The target is a YraN family protein from a Pseudobdellovibrionaceae bacterium.

Target sequence: MHWTHEKGLVAEDKVRRHLEGQGYHLVRSRFKTPFAEIDLLMRSGNESLLVEVKSLSAKGFPETRLGRRQKQRLRHAQEWLAQKTESDVSLVLAMVEESGQILLFNLSEDDLK

Starting minibinder sequence: MTKSEAREALEGLFVVFVMTLRELKAEGSKESKEEEKELKKAFNKILKEMGKEYGLTAIKVNV

A model of the two together, with the target as the first chain:
């Protein structure tokens, strides 16, 4: 059993439930694209969210910044899905801590450079 | 400061906020519980102001 894997699944569930409260529904967990595997694909109408989840544990902080390569892969995945589905696709970075505090960002093209 | 730099600064501040909140919860005194409330207010105010100032328009928090 992987400690960080279990913590990641709990964090993803919290983000999923938060977004469901905002009117989105889960389309897929661990959504594979040619460029990256995305933690959550959520949808509401013609809007899709590609969500990356970063958990903050009680014992220490995981890496919370996106590396340059990860930024590039996420940008390509966003562009690919938008073209494939002809829909609005947003990249969302979610930071989650154990007590349920969540910080969400929509990542713009500037954020991914 | 660029939009991307503002986002990274808020990410860093969130980390510090969470660490401080954990320390205050571990103390558990009446004084530290009041400090928790004030810390949450301060962080939410910073999120709102920096989000507006730097165009971080999709900041969604329940902090």
């Amino acid at each position: 059993m992987h400690w960080t894997h279990e913590k990641g699944l709990v964090a993803e569930d919290k983000v999923r439930r938060h977004l469901e409260g905002q009117g989105y529904h889960l389309v897929r967990s661990r959504f594979k694209t040619p460029f990256a595997e995305i933690d959550l694909l959520m949808r509401s109408g013609n809007e899709s969210l590609l969500v990356e989840v970063k958990s903050l544990s009680a014992k220490g902080f995981p890496e919370t910044r996106l590396g340059r390569r990860q930024k590039q892969r996420l940008r390509h995945a966003q562009e690919w899905l938008a073209q494939k589905t002809e829909s609005d696709v947003s990249l969302v970075l979610a930071m989650v801590e154990e007590s349920g505090q969540i910080l969400l960002f929509n990542l713009s093209e500037d954020d991914l450079k | 400061m660029t939009k991307s730099e503002a986002r990274e600064a808020l990410e860093g501040l969130f980390v510090v906020f969470v660490m401080t909140l954990r320390e205050l919860k571990a103390e558990g005194s009446k004084e530290s519980k009041e400090e928790e409330k004030e810390l949450k207010k301060a962080f939410n105010k910073i999120l709102k102001e920096m989000g507006k100032e730097y165009g971080l328009t999709a900041i969604k928090v329940n902090v």

All structures and binding outcomes here are computed, and none has been tested by experiment.

Against the target, the K60Y design is predicted to perform far better than the starting binder. With lysine at this position in the binder's strand, the model finds no reliable way to dock the two proteins. Y60 lies against the target's Q101 and hydrogen bonds to it, so a broad ring with a polar tip plausibly helps settle the strand. This design becomes the parent, the best design so far and the one on which new substitutions are made.

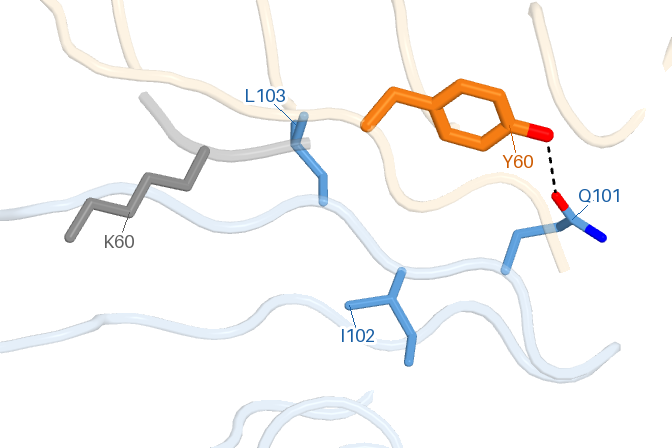
K60Y near target residues Q101, I102 and L103, with the old binder laid onto the new pose; the old side chain is gray, the new one orange and the target blue. The close-ups each come from a single predicted structure, whose polar contacts are dashed; some don't hold up in repeat predictions, and the text doesn't count them.

If the binder takes on R7N and F14N, its engagement with the target will likely be severely impaired. No dependable pose remains. In the parent's first helix, R7 rests on the target's F105, while F14 fills a largely hydrophobic patch formed by the target's L56, E97, Q101, I102 and L103. Asparagine is short and polar, probably a poor replacement at either site, but the pair cannot show which loss matters more. Neither is kept.

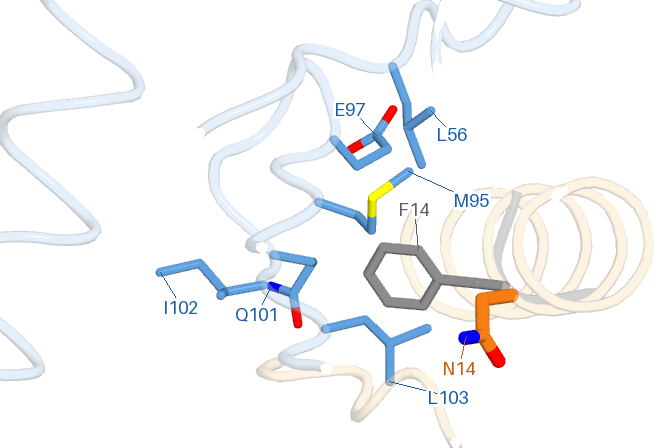
F14N, with the variant laid onto the parent's pose, among target residues L56, M95, E97, Q101, I102 and L103.

The next design carries R22M and L56I, and it roughly matches the parent in predicted binding. Binder position 22, in the first helix, trades a salt bridge to the target's E97 for contact with S99. In a binder loop, L56 only grazes the target's D111, whereas I56 reaches F105. Elsewhere the binder picks up contacts with the target's D110, M95 and L103, and its V61 leaves the target's L104. Gains and losses may cancel, and the parent stays.

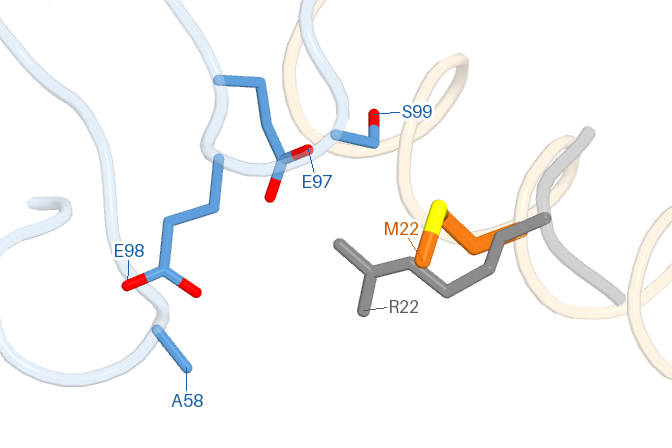
R22M beside target residues A58, E97, E98 and S99.

K41A has essentially no effect on predicted binding. The position lies in the binder's second helix, and neither lysine nor alanine makes lasting contact with the target, which fits the neutral result. The parent retains K41.

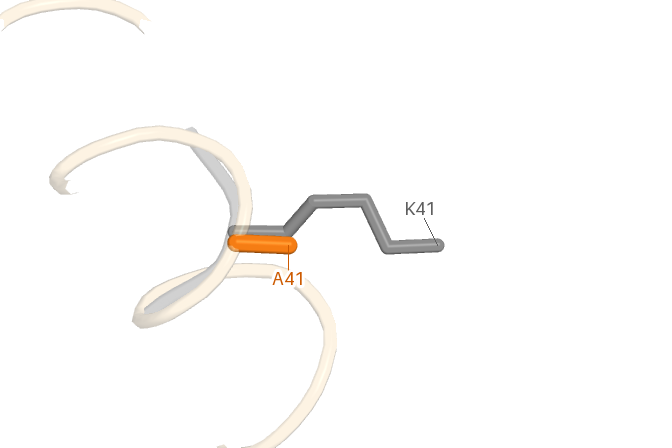
K41A, with no target residue near enough to be drawn.

T57D makes the binder engage the target better, according to the prediction. In the binder's strand, T57 already sits against the target's N106 and forms a backbone hydrogen bond with it. Aspartate keeps both interactions and adds a further hydrogen bond to N106. A short carboxylate is a good partner for an asparagine amide and may help secure this end of the strand. The design becomes the parent.

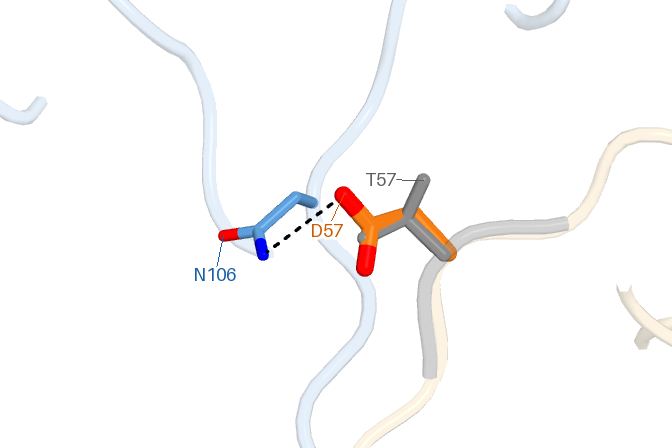
T57D next to the target's N106.

With Y60I, the binder is expected to bind more weakly than the parent. Isoleucine cannot make the tyrosine's hydrogen bond to the target's Q101, and it only brushes Q101, I102 and L103. The strand's contacts shift too: the binder's I59 meets the target's L104 as V61 leaves it, and N62 and V63 engage the target's Q101 and G100. These gains apparently do not make up for the tyrosine, so Y60 stays.

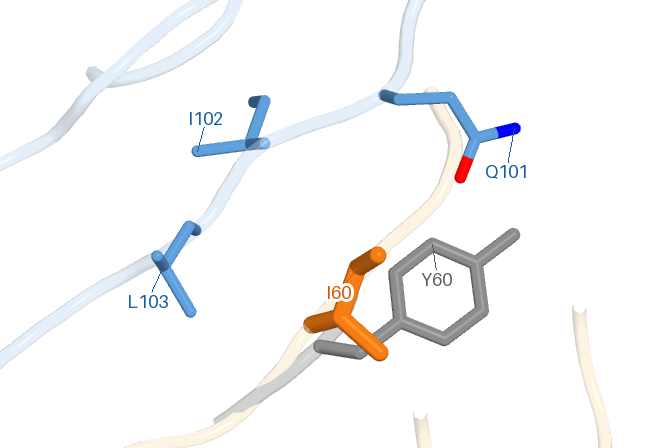
Y60I near target residues Q101, I102 and L103.

Against the target, the F14H design performs far worse than the parent in the model. The binder no longer docks convincingly, and this time position 14 alone is responsible. Histidine keeps a flat ring but is smaller and more polar than phenylalanine, which likely suits the target's L56, I102 and L103 poorly. F14 appears to be an anchor and is retained.

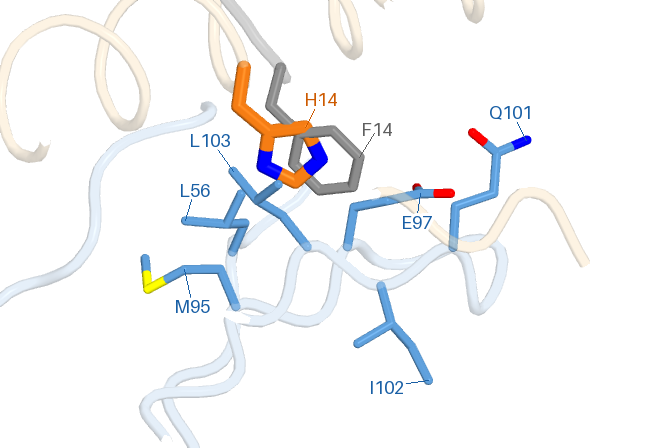
F14H among target residues L56, M95, E97, Q101, I102 and L103.

If the binder takes on R7W, its engagement will likely be impaired. R7 lies along the target's F105 and forms a salt bridge with D111, though it also sits near the like charge of K71. Tryptophan spreads over the target's L66, L93, F105 and L107, but gives up the salt bridge, and the binder's E11 loses touch with F105. The added hydrophobic contact seems to be worth less than what it displaces. The parent keeps R7.

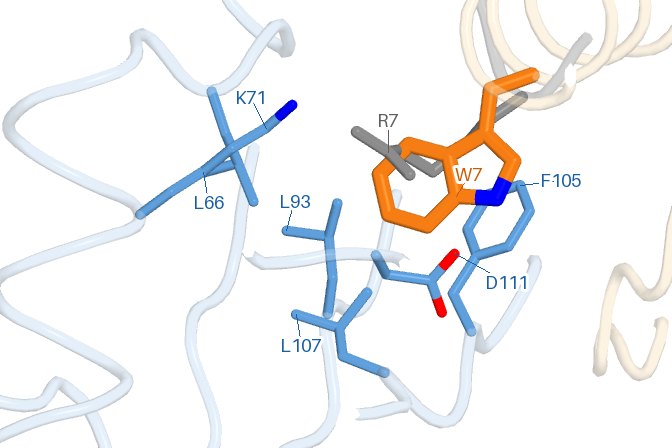
R7W with target residues L66, K71, L93, F105, L107 and D111.

A design combining F14Y and Y60F falls far short of the parent in predicted binding. The model cannot place it with any certainty. One substitution adds a hydroxyl to the ring that sits against the target's L56, I102 and L103, and the other removes the hydroxyl that can hydrogen bond to the target's Q101. Either could be costly, and their effects cannot be separated. Both are dropped.

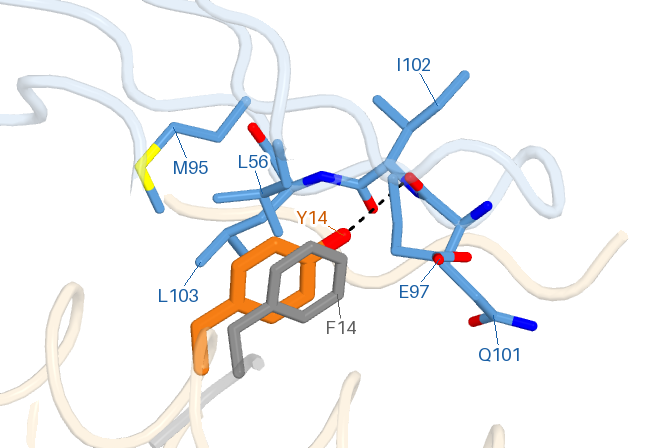
F14Y beside target residues L56, M95, E97, Q101, I102 and L103.

S4D improves predicted binding. Near the start of the binder's first helix, serine makes only glancing contact with the target's K71, while aspartate forms a salt bridge with it. The unfavorable approach of the binder's R7 to K71 also disappears, although the binder's K3 loses a hydrogen bond to the target's S108. Better charge matching around K71 is the likely benefit, and this design is the new parent.

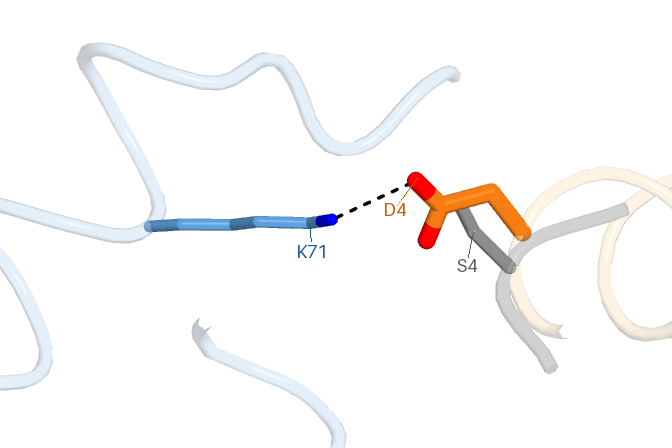
S4D opposite the target's K71.

D57E makes the binder's predicted binding much worse. Glutamate shows the same interactions with the target's N106 as aspartate, including both the backbone bond and the additional hydrogen bond, so the contacts do not explain the drop. The longer, more flexible side chain may be harder to hold in place, but that is conjecture. D57 stays.

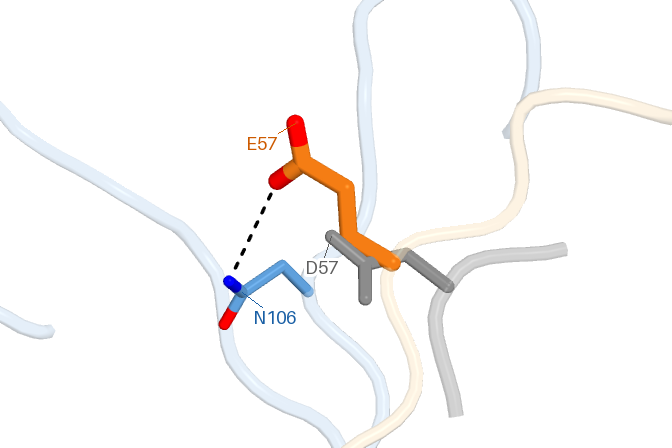
D57E alongside the target's N106.

With V61I, the binder is expected to bind about as strongly as the parent. Both residues nestle against the target's H18, I102 and L104, and both form a backbone hydrogen bond with I102. Each is a branched hydrophobic residue well suited to a strand, and the site seems to accept the extra carbon without rewarding it. The parent keeps valine.

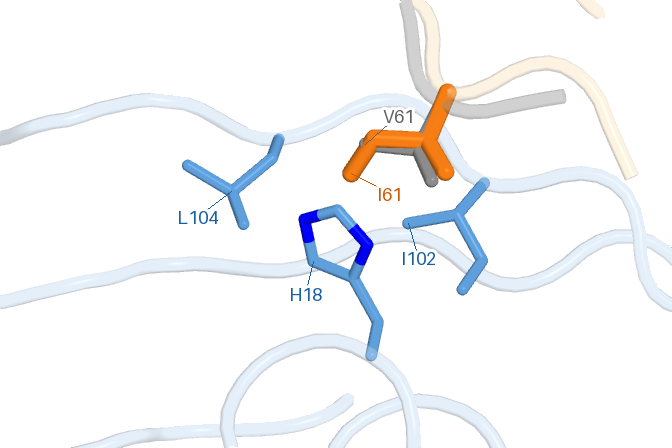
V61I against target residues H18, I102 and L104.

Against the target, the G12P design is predicted to perform on par with the parent. The binder's G12 just skims the target's F61, and proline makes no persistent contact. The neighboring E11 of the binder loses its hydrogen bond to the target's T64 and its contact with F105. Proline usually strains a helix, and the contacts leave it unclear why so little changes. It is not carried forward.

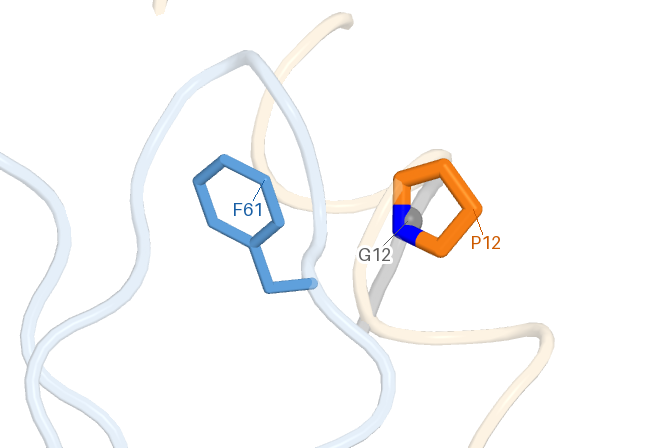
G12P near the target's F61.

If the binder takes on E8D and E11N, its engagement will likely be greatly impaired. In the first helix, E8 forms a salt bridge with the target's R65, and E11 lies across the target's L56, M95 and F105 while hydrogen bonding to T64. D8 holds no stable contact, N11 merely brushes R65, and the binder's V15 comes away from the target's L56. Both replacements are shorter, suggesting that reach matters here, though neither is tested alone. The parent is unchanged.

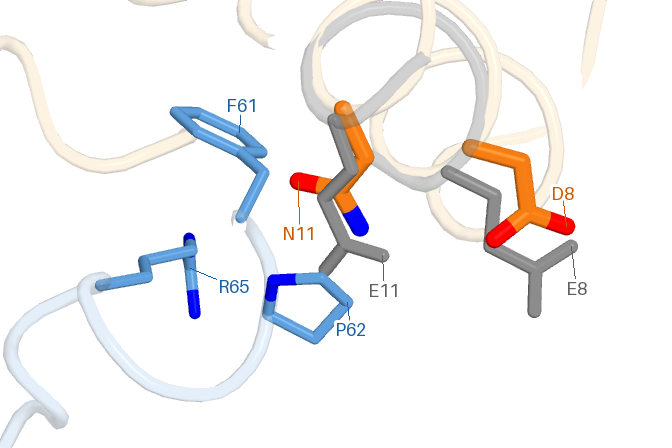
E11N and E8D near target residues F61, P62 and R65, with the old binder laid onto the new pose.

The design carrying E11I and E35K outperforms the parent in predicted binding. I11 keeps the contacts with the target's L56, M95 and F105, gives up the hydrogen bond to T64 while still touching it, and adds F61. The binder's V15 also reaches F61, its E8 swaps the R65 salt bridge for a hydrogen bond to T64, and its K3 regains S108. Position 35, in the second helix, stays clear of the target before and after. Replacing a charge in a hydrophobic patch is a plausible explanation, but a contribution from E35K cannot be excluded. Both enter the new parent.

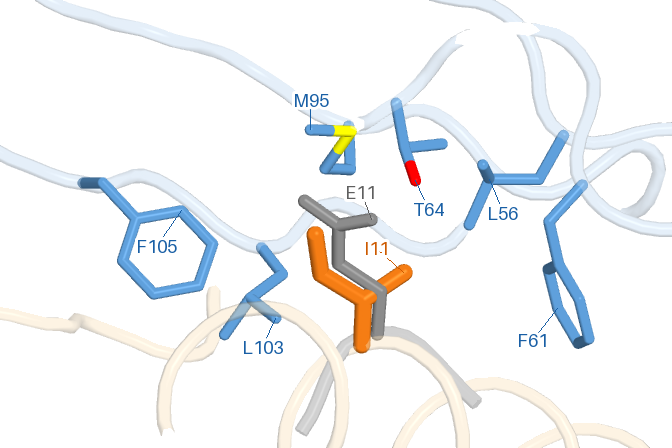
E11I among target residues L56, F61, T64, M95, L103 and F105.

L10V and A58L together weaken predicted binding sharply. These binder positions, one in the first helix and one in the strand, both touch the target's F105 before and after. However, the binder's L47 loses the target's L103, and its E8 switches from T64 back to the R65 salt bridge. Shrinking one side chain and enlarging the other may disturb how the helices and strand fit together around F105, though the contacts do not single out a cause. Neither is adopted.

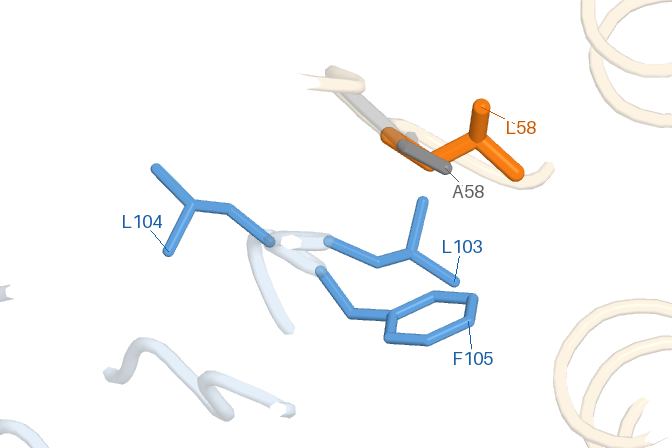
A58L beside target residues L103, L104 and F105.

L47F makes the binder engage the target less well in the model. From the second helix, leucine and phenylalanine each touch the target's L103, so the contacts offer no clear explanation. The larger, rigid ring may fit this space less comfortably. L47 is retained.

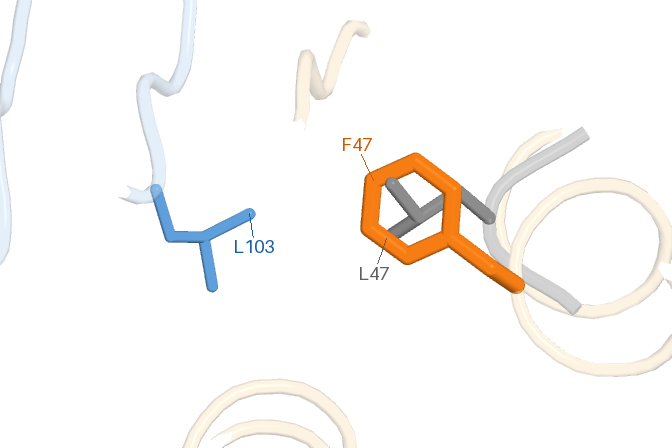
L47F next to the target's L103.

With R7L and R22N, the binder is expected to bind more weakly than the parent. L7 still touches the target's F105 but cannot form a salt bridge with D111. N22 hydrogen bonds to the target's S99 and gives up the salt bridge with E97. The cost cannot be assigned to either, although R7W also fares worse on losing D111, while the design containing R22M tolerates losing E97. Both arginines stay.

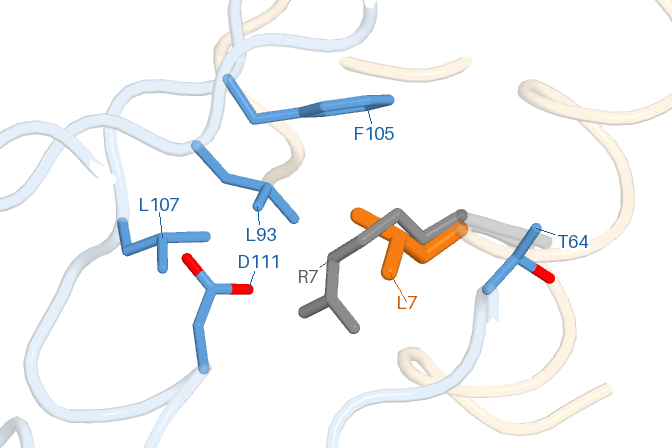
R7L with target residues T64, L93, F105, L107 and D111.

Against the target, the K3W design is predicted to perform far worse than the parent. At the start of the first helix, K3 forms salt bridges with the target's D110 and D111 and a hydrogen bond with S108. Tryptophan lies against the aspartates but makes none of those bonds, and the binder's V15 also loses the target's L56. This acidic patch appears to need a positive partner more than a large ring, and K3 is kept.

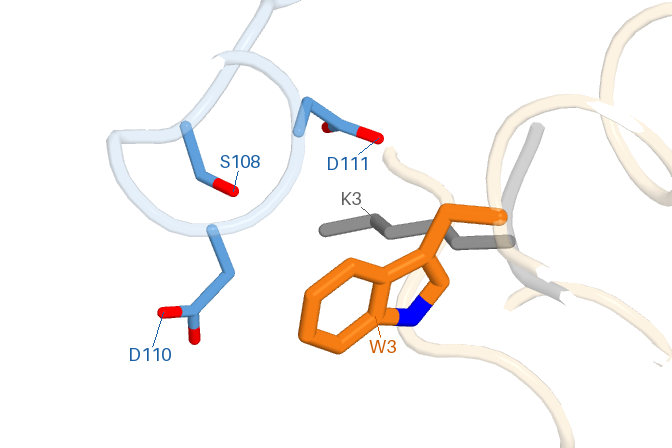
K3W near target residues S108, D110 and D111.

The best design overall carries S4D, E11I, E35K, T57D and K60Y. It is predicted to bind far better than the starting binder, and its interface is modelled with confidence.

Final sequence: MTKDEAREALIGLFVVFVMTLRELKAEGSKESKEKEKELKKAFNKILKEMGKEYGLDAIYVNV

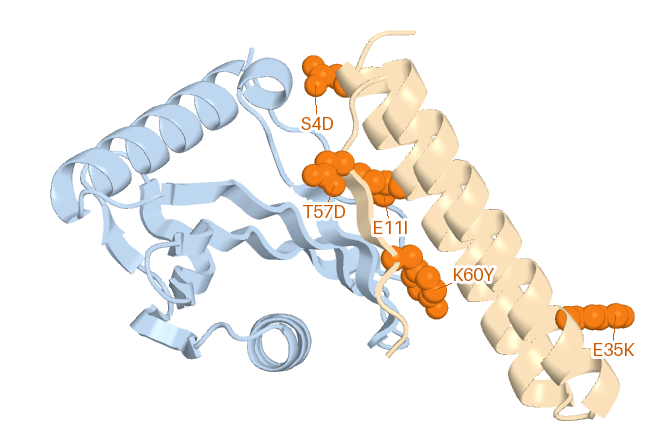
The final complex, with the target in pale blue, the binder in pale orange and the side chains that differ from the start as orange spheres.

The predictions favor a binder that pairs a strand with the target's I102 to N106 segment and lays a helix across the adjoining hydrophobic face. In the binder's strand, positions 57, 59 and 61 supply the backbone hydrogen bonds. Position 57 does best with aspartate facing the target's N106, position 60 with tyrosine against Q101, and position 61 accepts valine or isoleucine. On the helix, F14 is the apparent anchor over the target's L56, I102 and L103, with I11 and V15 covering L56 and F61. The binder's L10 and A58 by the target's F105, and L47 by L103, are best left at their present sizes.

Around this core, the predictions favor complementary charges: the binder's K3 for the target's D110 and D111, R7 for D111, and D4 for K71. The binder's E8 reaches the target's T64 and R65, while the salt bridge from R22 to the target's E97 looks less essential. The changes to avoid are more polar residues at binder position 14, hydrophobic replacements for K3 or R7, isoleucine at 60, glutamate at 57, and shortening positions 8 and 11 together.